User: How does a binder grip a helical surface where exposed methionine and leucine lie among lysines, arginines and glutamates? The target is aspartyl-tRNA amidotransferase subunit B from Bacillales, possibly a single domain of it.

Target: MMKDTIQKDLVQAMRDKDKLKKGVLTLVKAGLTNAEKEKRAELTDAEELAVLQKELKQTRQSVSEAEKVGREDIVELEKQKIAILESYLPQMMTETEIRQLLADNGVVSGTNMGVAMKTIKPLVDGKADNALVAKIVKETIA

Starting minibinder: GLSAAEKLQILMDEEVEVHEQLAKAANKTEGKIRRKYAGDPKKQDDELAKFLVFVREQRLKIAAAFDDLAEGIIDEIFPGQ

In silico complex, binder last:
């Protein structure tokens, strides 16, 4: 669970006296804790990811707002926070990796779309953008 | 007695709560700014940007205060750091 990784890395950031990373992870933990309180149960992996993506969205908005007021010192720091947050996103499969996976599993030109999707979906679940997978499958079976 | 690790966890939880309270108050103030300048989109955008930069600076002050409180506890848990 992302919550456990965040807690471990937060303690490590405190040990390392890495104030920037500690600050970012504290805000992510606040978001996770608030979402758990609202749900009154543990979050699913998807719900944890949604909290992280909300923090990313807000931090990207902060870059834009700092640019409006000419605060380049803030812009730089907020971009560093974005890099930290992005490091917690699931590693998504590239187009090349999806094509290789299809080839490895017998999906070729002429394969039925339903058969192709049934074959590949379990292999890419949580690891690839669904729209990208569908695009690549369509190209492959054509 | 609380262990050093238990003291650190309490401070971490308290910092989280203070950030939650700031976010709540900030959302309320953001709403007031949007309503006050609803008829003037450029001024609304300018005032929101200034306010949100101010909120960011308050978050940094909170983080610094809790970092100071935790410093001795962290040194106790990880001596020689």
């Amino acid at each position: 669970m992302m919550k456990d990784t965040i807690q471990k890395d937060l303690v490590q950031a405190m040990r390392d006296k890495d104030k920037l990373k500690k600050g970012v992870l504290t805000l992510v933990k606040a978001g996770l804790t608030n979402a758990e309180k609202e749900k009154r149960a543990e979050l699913t992996d998807a719900e944890e990811l949604a909290v992280l993506q909300k923090e990313l969205k807000q931090t990207r908005q902060s870059v834009s707002e700092a640019e409006k007021v000419g605060r380049e010192d803030i812009v730089e720091l907020e971009k560093q926070k974005i890099a930290i947050l992005e490091s917690y996103l699931p590693q998504m499969m590239t187009e090349t990796e999806i094509r290789q996976l299809l080839a490895d599993n017998g999906v070729v030109s002429g394969t039925n779309m339903g058969v192709a999707m049934k074959t590949i979906k379990p292999l890419v679940d949580g690891k690839a953008d669904n729209a990208l997978v569908a695009k690549i499958v369509k190209e492959t079976i054509a | 007695g609380l262990s050093a690790a238990e003291k650190l966890q309490i401070l971490m939880d308290e910092e989280v709560e203070v950030h939650e309270q700031l976010a709540k108050a900030a959302n309320k103030t953001e709403g007031k700014i949007r309503r006050k300048y609803a008829g003037d989109p450029k001024k609304q955008d300018d005032e929101l940007a200034k306010f949100l930069v101010f909120v960011r600076e308050q978050r940094l002050k909170i983080a610094a205060a809790f970092d100071d409180l935790a410093e001795g506890i962290i040194d106790e848990i990880f001596p020689g750091q």

Reply: It has to cover greasy side chains while accommodating the charges around them. Every structure and binding outcome here comes from computation, not measurement.

User: What about His19Phe, in the binder's first helix?

Reply: His19 rests against target Leu27. Predicted affinity is lower with the swap. Phenylalanine touches target Thr26 and Leu27, and binder Arg56 gains a hydrogen bond to Ser62, so the contacts leave the decline unexplained.

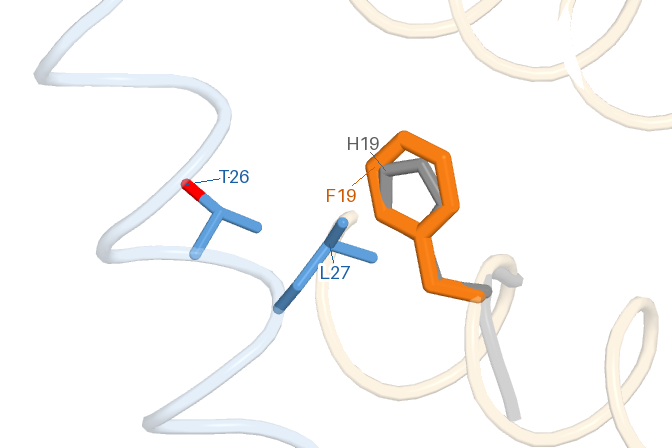
His19Phe beside target Thr26 and Leu27, with the old side chain gray, the new one orange and target residues blue. Throughout, dashed lines are the polar contacts of just the one model drawn; the text goes by what most predictions agree on, which may be fewer bonds.

User: And Asp13Tyr, on the same helix?

Reply: Asp13 only grazes target Lys29. This variant is less likely to bind, by the model. Tyrosine finds no lasting partner, so its bulk apparently buys nothing.

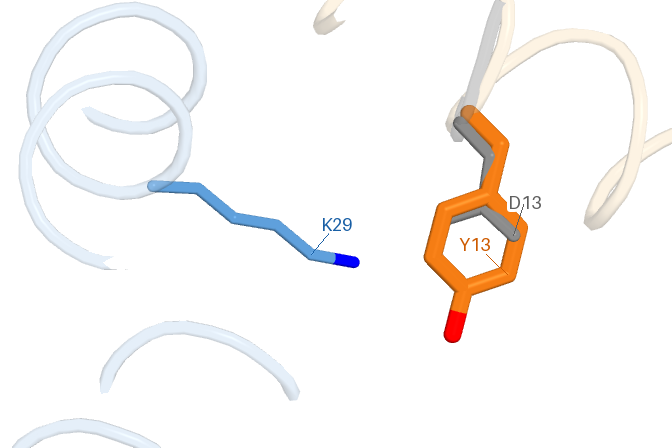
Asp13Tyr near target Lys29.

User: What if Val16Tyr comes with Phe78Asp?

Reply: Val16, in the first helix, sits against target Lys29 and Ala30, while Phe78, in the tail loop, meets target Arg15. Predicted affinity is far lower, and the binder cannot be placed reliably. Crowding at 16 or losing the ring at 78 could be responsible.

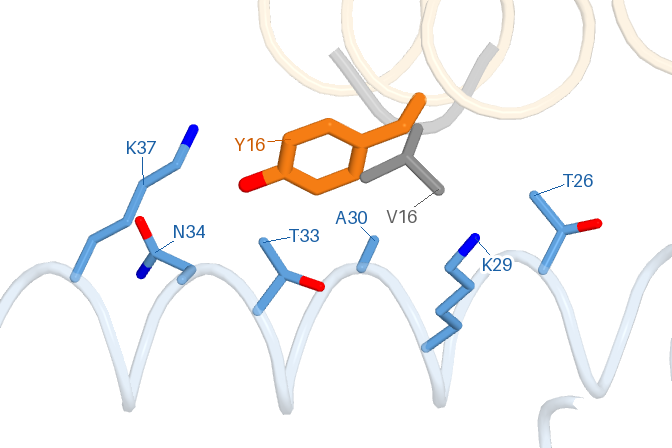
Val16Tyr among target Thr26, Lys29, Ala30 and Thr33.

User: How does Gln81Tyr fare?

Reply: Gln81, the binder's terminal residue, brushes target Arg15. The swap is predicted to impair binding. Tyrosine lies against that arginine and hydrogen-bonds to it, which offers no explanation for the drop.

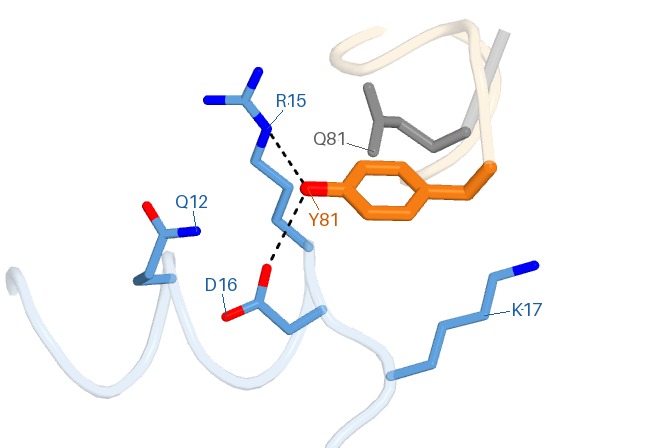
Gln81Tyr near target Gln12, Arg15, Asp16 and Lys17.

User: What about reversing two charges, Glu15Arg and Arg56Glu?

Reply: Glu15, in the first helix, forms a salt bridge with target Lys22 and touches Thr26. Arg56, in the second, bridges to target Glu78, touches Ile74 and lies near Lys81. The variant is far less likely to bind, by the model, and has no dependable placement. Each swap probably turns an attraction into repulsion, though their effects cannot be separated.

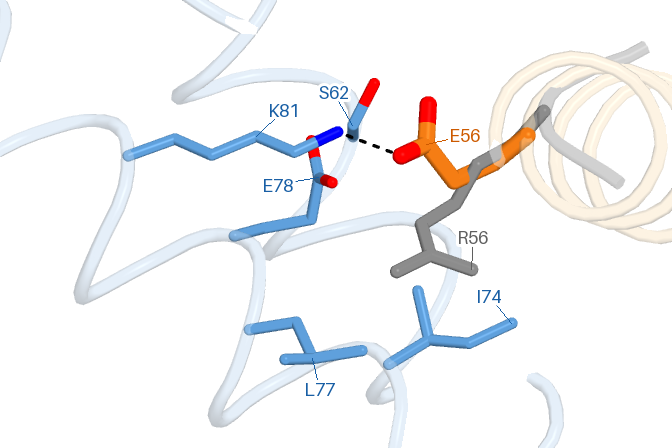
Arg56Glu near target Ile74, Glu78 and Lys81.

User: And Lys50Arg?

Reply: Lys50, in the second helix, has no consistent contact with the target. Predicted affinity is essentially unchanged. Arginine finds no partner either, suggesting this position lies outside the interface. The start remains the running best.

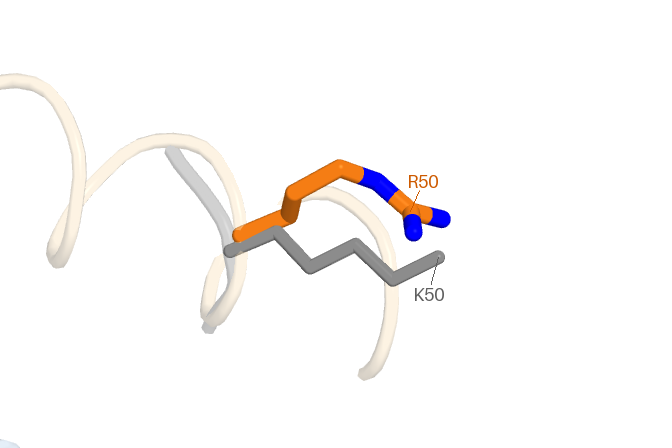
Lys50Arg, with the old binder laid onto the new pose and no target residue close enough to draw.

User: What do Leu52Tyr and Asp67Ser do together?

Reply: Both sit in the second helix, where Leu52 touches target Glu65 and Asp67 pairs with target Lys22. They are predicted to impair binding greatly. Tyrosine keeps the Glu65 contact, but serine only skims target Lys19 and Lys22. Despite gains elsewhere, binder Leu8 leaves Met14, Arg56 leaves Ile74, and Asp75 loses its bridge to Lys17. The lost salt bridges are a plausible cause, but neither swap is isolated.

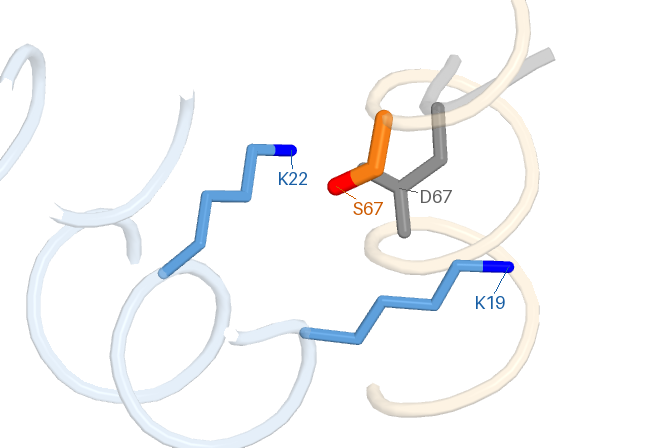
Asp67Ser beside target Lys19 and Lys22.

User: How about Gln9Glu, in the first helix?

Reply: Gln9 hydrogen-bonds to target Gln7. The swap lowers predicted affinity. Glutamate hardly reaches that residue, perhaps because the bond needs the donor that an amide supplies.

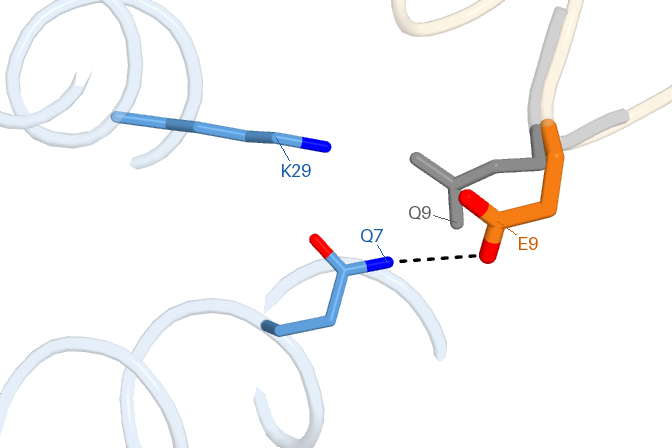
Gln9Glu near target Gln7 and Lys29.

User: What does His19Asp do?

Reply: It replaces the ring lying against target Leu27, and is predicted to impair binding. Aspartate makes only glancing contact with target Thr26 and Leu27. Since phenylalanine also falls short, this spot may prefer a ring that is polar too.

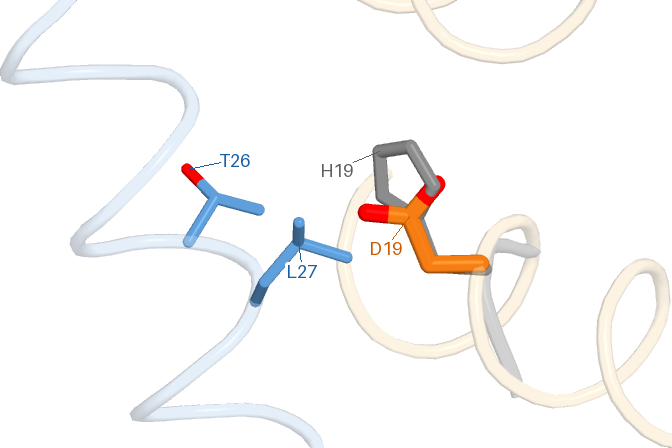
His19Asp beside target Thr26 and Leu27.

User: And Phe66Gly with Asp67Pro?

Reply: Phe66 just brushes target Lys22, the salt-bridge partner of Asp67. Predicted affinity falls steeply, and no trustworthy complex emerges. Glycine and proline both tend to destabilize helices, so damage to the second helix may compound the lost charge.

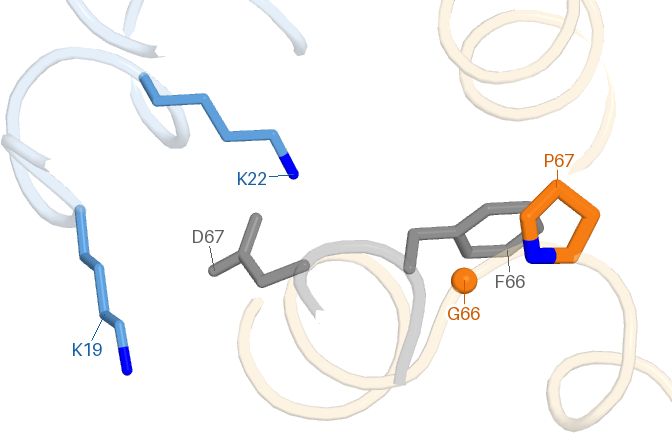
Phe66Gly and Asp67Pro laid onto the earlier design's pose, near target Lys19 and Lys22.

User: What about Ile74Phe, late in the second helix?

Reply: Ile74 nestles against target Met14. By the model, the variant is less likely to bind. Phenylalanine keeps that contact and extends to target Arg15 and Lys17, so the cause is unclear, though the ring may fit less comfortably.

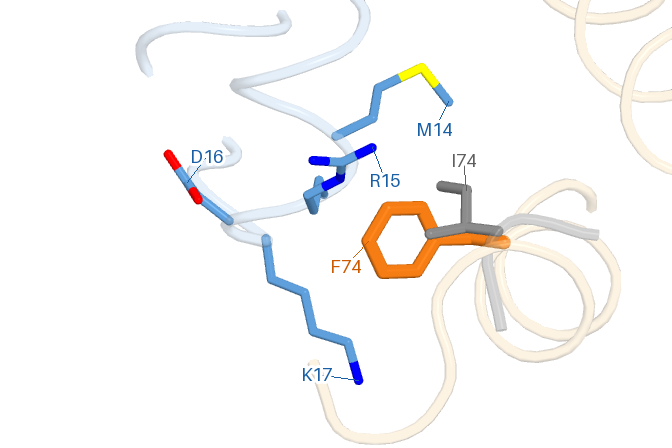
Ile74Phe near target Met14, Arg15 and Lys17.

User: How does Glu15Trp fare?

Reply: Glu15 pairs with target Lys22 and lies against Thr26. The swap is predicted to impair binding severely, leaving the binder's position uncertain. A bulky neutral ring cannot form the salt bridge and may also crowd the site.

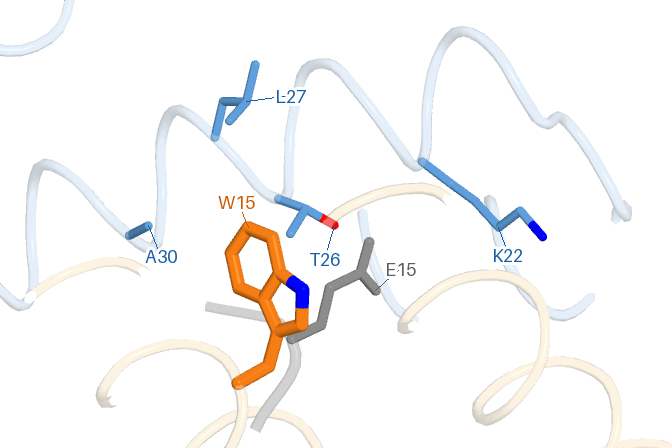
Glu15Trp among target Lys22, Thr26, Leu27 and Ala30.

User: And Glu15Gln with Arg56His?

Reply: The old residues bridge to target Lys22 and Glu78, respectively. Predicted affinity is much lower. Glutamine still touches target Thr26, and histidine meets Ile74 and Leu77, but both bridges vanish. Packing apparently cannot replace charge pairing here, although each swap's share is unknown.

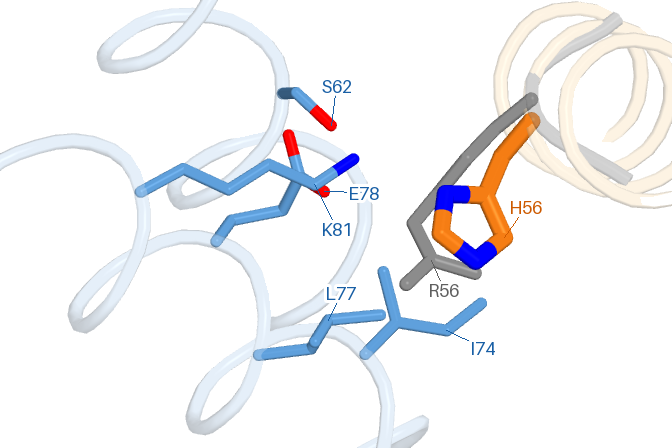
Arg56His near target Ile74, Leu77 and Glu78.

User: What about Asp67Tyr alone?

Reply: It removes one of the acids paired with target Lys22. The model makes this variant less likely to bind. Tyrosine leans on target Lys17 and Lys19, while binder Arg56 and Asp68 gain bridges to Glu55 and Lys19. These seemingly fail to compensate, consistent with the other variants lacking Asp67.

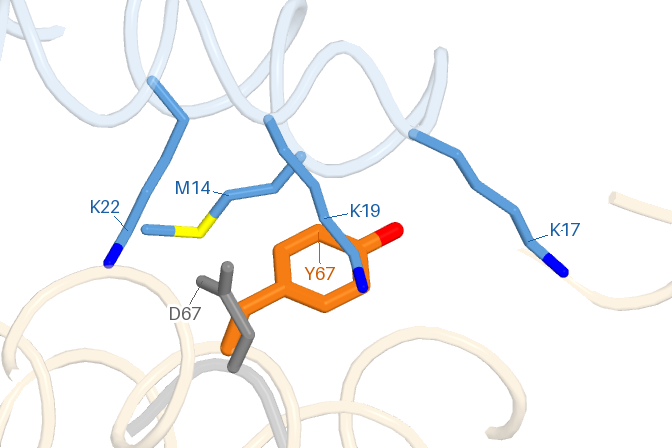
Asp67Tyr near target Lys17, Lys19 and Lys22.

User: And Ala70Gln, one helical turn along?

Reply: Ala70 makes no persistent target contact. Predicted affinity stays about level. Glutamine reaches target Met14 and hydrogen-bonds to Lys22, but the cost of immobilizing and dehydrating it may cancel the gain. The swap is not kept.

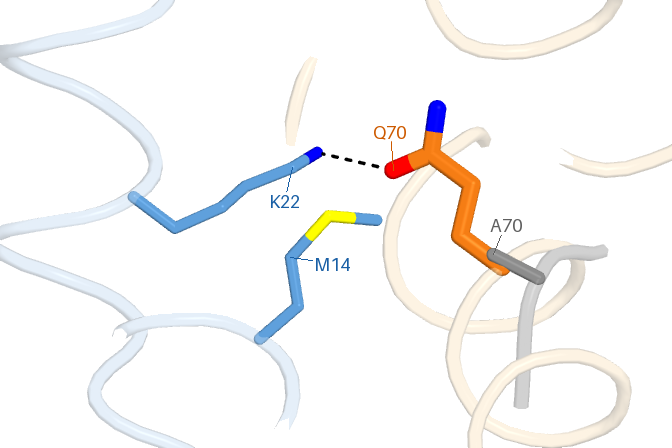
Ala70Gln beside target Met14 and Lys22.

User: What does Asp13Glu do?

Reply: It lengthens the acid that grazes target Lys29, and is predicted to impair binding. Like tyrosine, glutamate holds no stable contact there. So faint an interaction hardly explains the preference for aspartate.

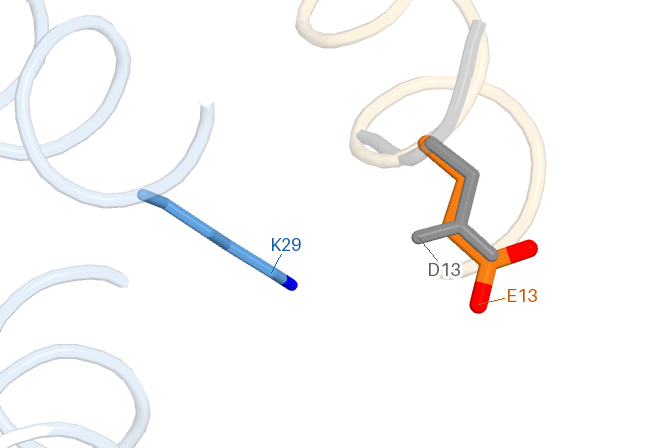
Asp13Glu near target Lys29.

User: How about Leu52His with Val55His?

Reply: In the second helix, Leu52 touches target Glu65, while Val55 has no regular partner on the target. The pair is predicted to improve binding and becomes the running best. His52 keeps the Glu65 contact and adds a hydrogen bond, His55 stays unengaged, and binder Glu20 gains a backbone hydrogen bond with target Asn34. A polar partner plausibly suits Glu65 better than leucine does, but neither swap alone can take the credit.

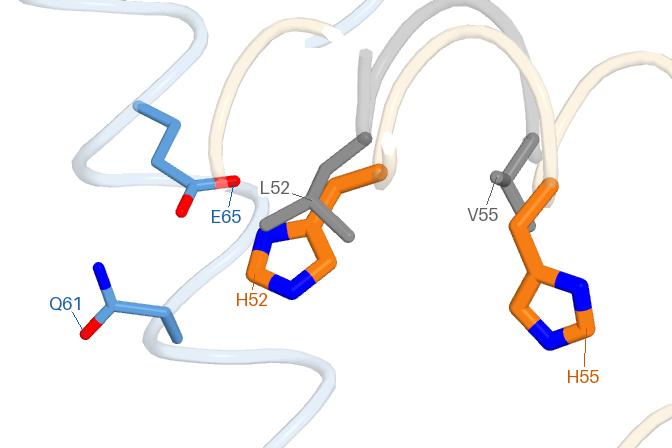
Leu52His and Val55His near target Gln61 and Glu65.

User: And Arg59Gln on top of those?

Reply: Arg59, also in the second helix, lies against target Leu27. Predicted affinity is higher, so the swap is carried forward. Glutamine preserves that contact. Binder Asp46 gains a bridge to target Lys68, and Val53 and Arg56 settle against target Val69 and Glu78, while contacts with Val11 and Thr26 loosen and the Asn34 hydrogen bond goes. Removing a positive charge near target Lys81 may let the helix seat better.

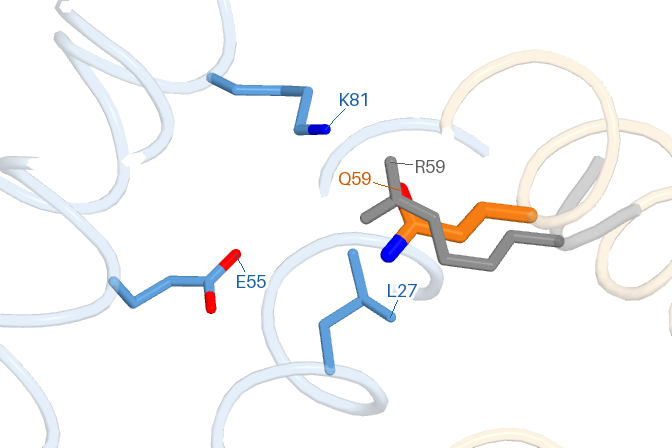
Arg59Gln near target Leu27, Glu55 and Lys81.

User: Which design is best overall?

Reply: The one carrying Leu52His, Val55His and Arg59Gln, whose predicted affinity is far higher than the start's.

Its sequence: GLSAAEKLQILMDEEVEVHEQLAKAANKTEGKIRRKYAGDPKKQDDELAKFHVFHREQQLKIAAAFDDLAEGIIDEIFPGQ

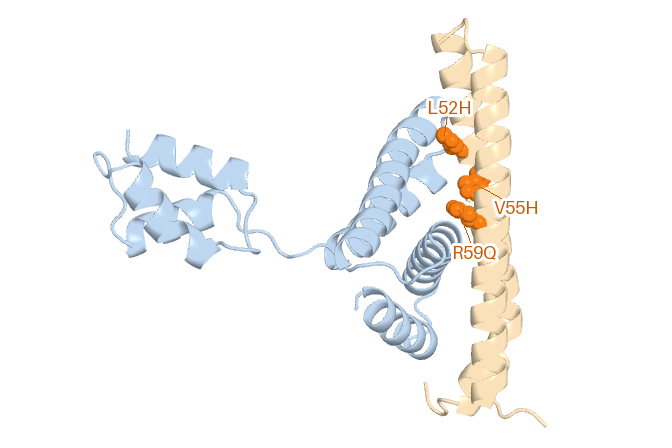
The final complex, target pale blue and binder pale orange, with side chains that differ from the start as orange spheres.

User: So what does this target want from a binder?

Reply: The predictions favor modest hydrophobic side chains framed by matched charges. Binder Leu8, Met12 and Ile74 gather around target Met14, Val16 fits against Lys29 and Ala30, and Phe78 rests on Arg15. Binder acids meet the target's lysines: Glu15 and Asp67 at Lys22, Glu20 at Lys37, Asp46 at Lys68 and Asp75 at Lys17. Binder Glu57 pairs with Arg71, and Arg56 with Glu78.

Neutral polar residues are favored elsewhere: binder Gln9 facing target Gln7, His19 and Gln59 over Leu27, and His52, introduced alongside His55, at Glu65. The predictions discourage removing or reversing the charges at binder positions 15, 56 and 67, putting large rings at 15, 74 or possibly 16, and placing helix breakers in the second helix. Extra contacts alone do not guarantee higher predicted affinity.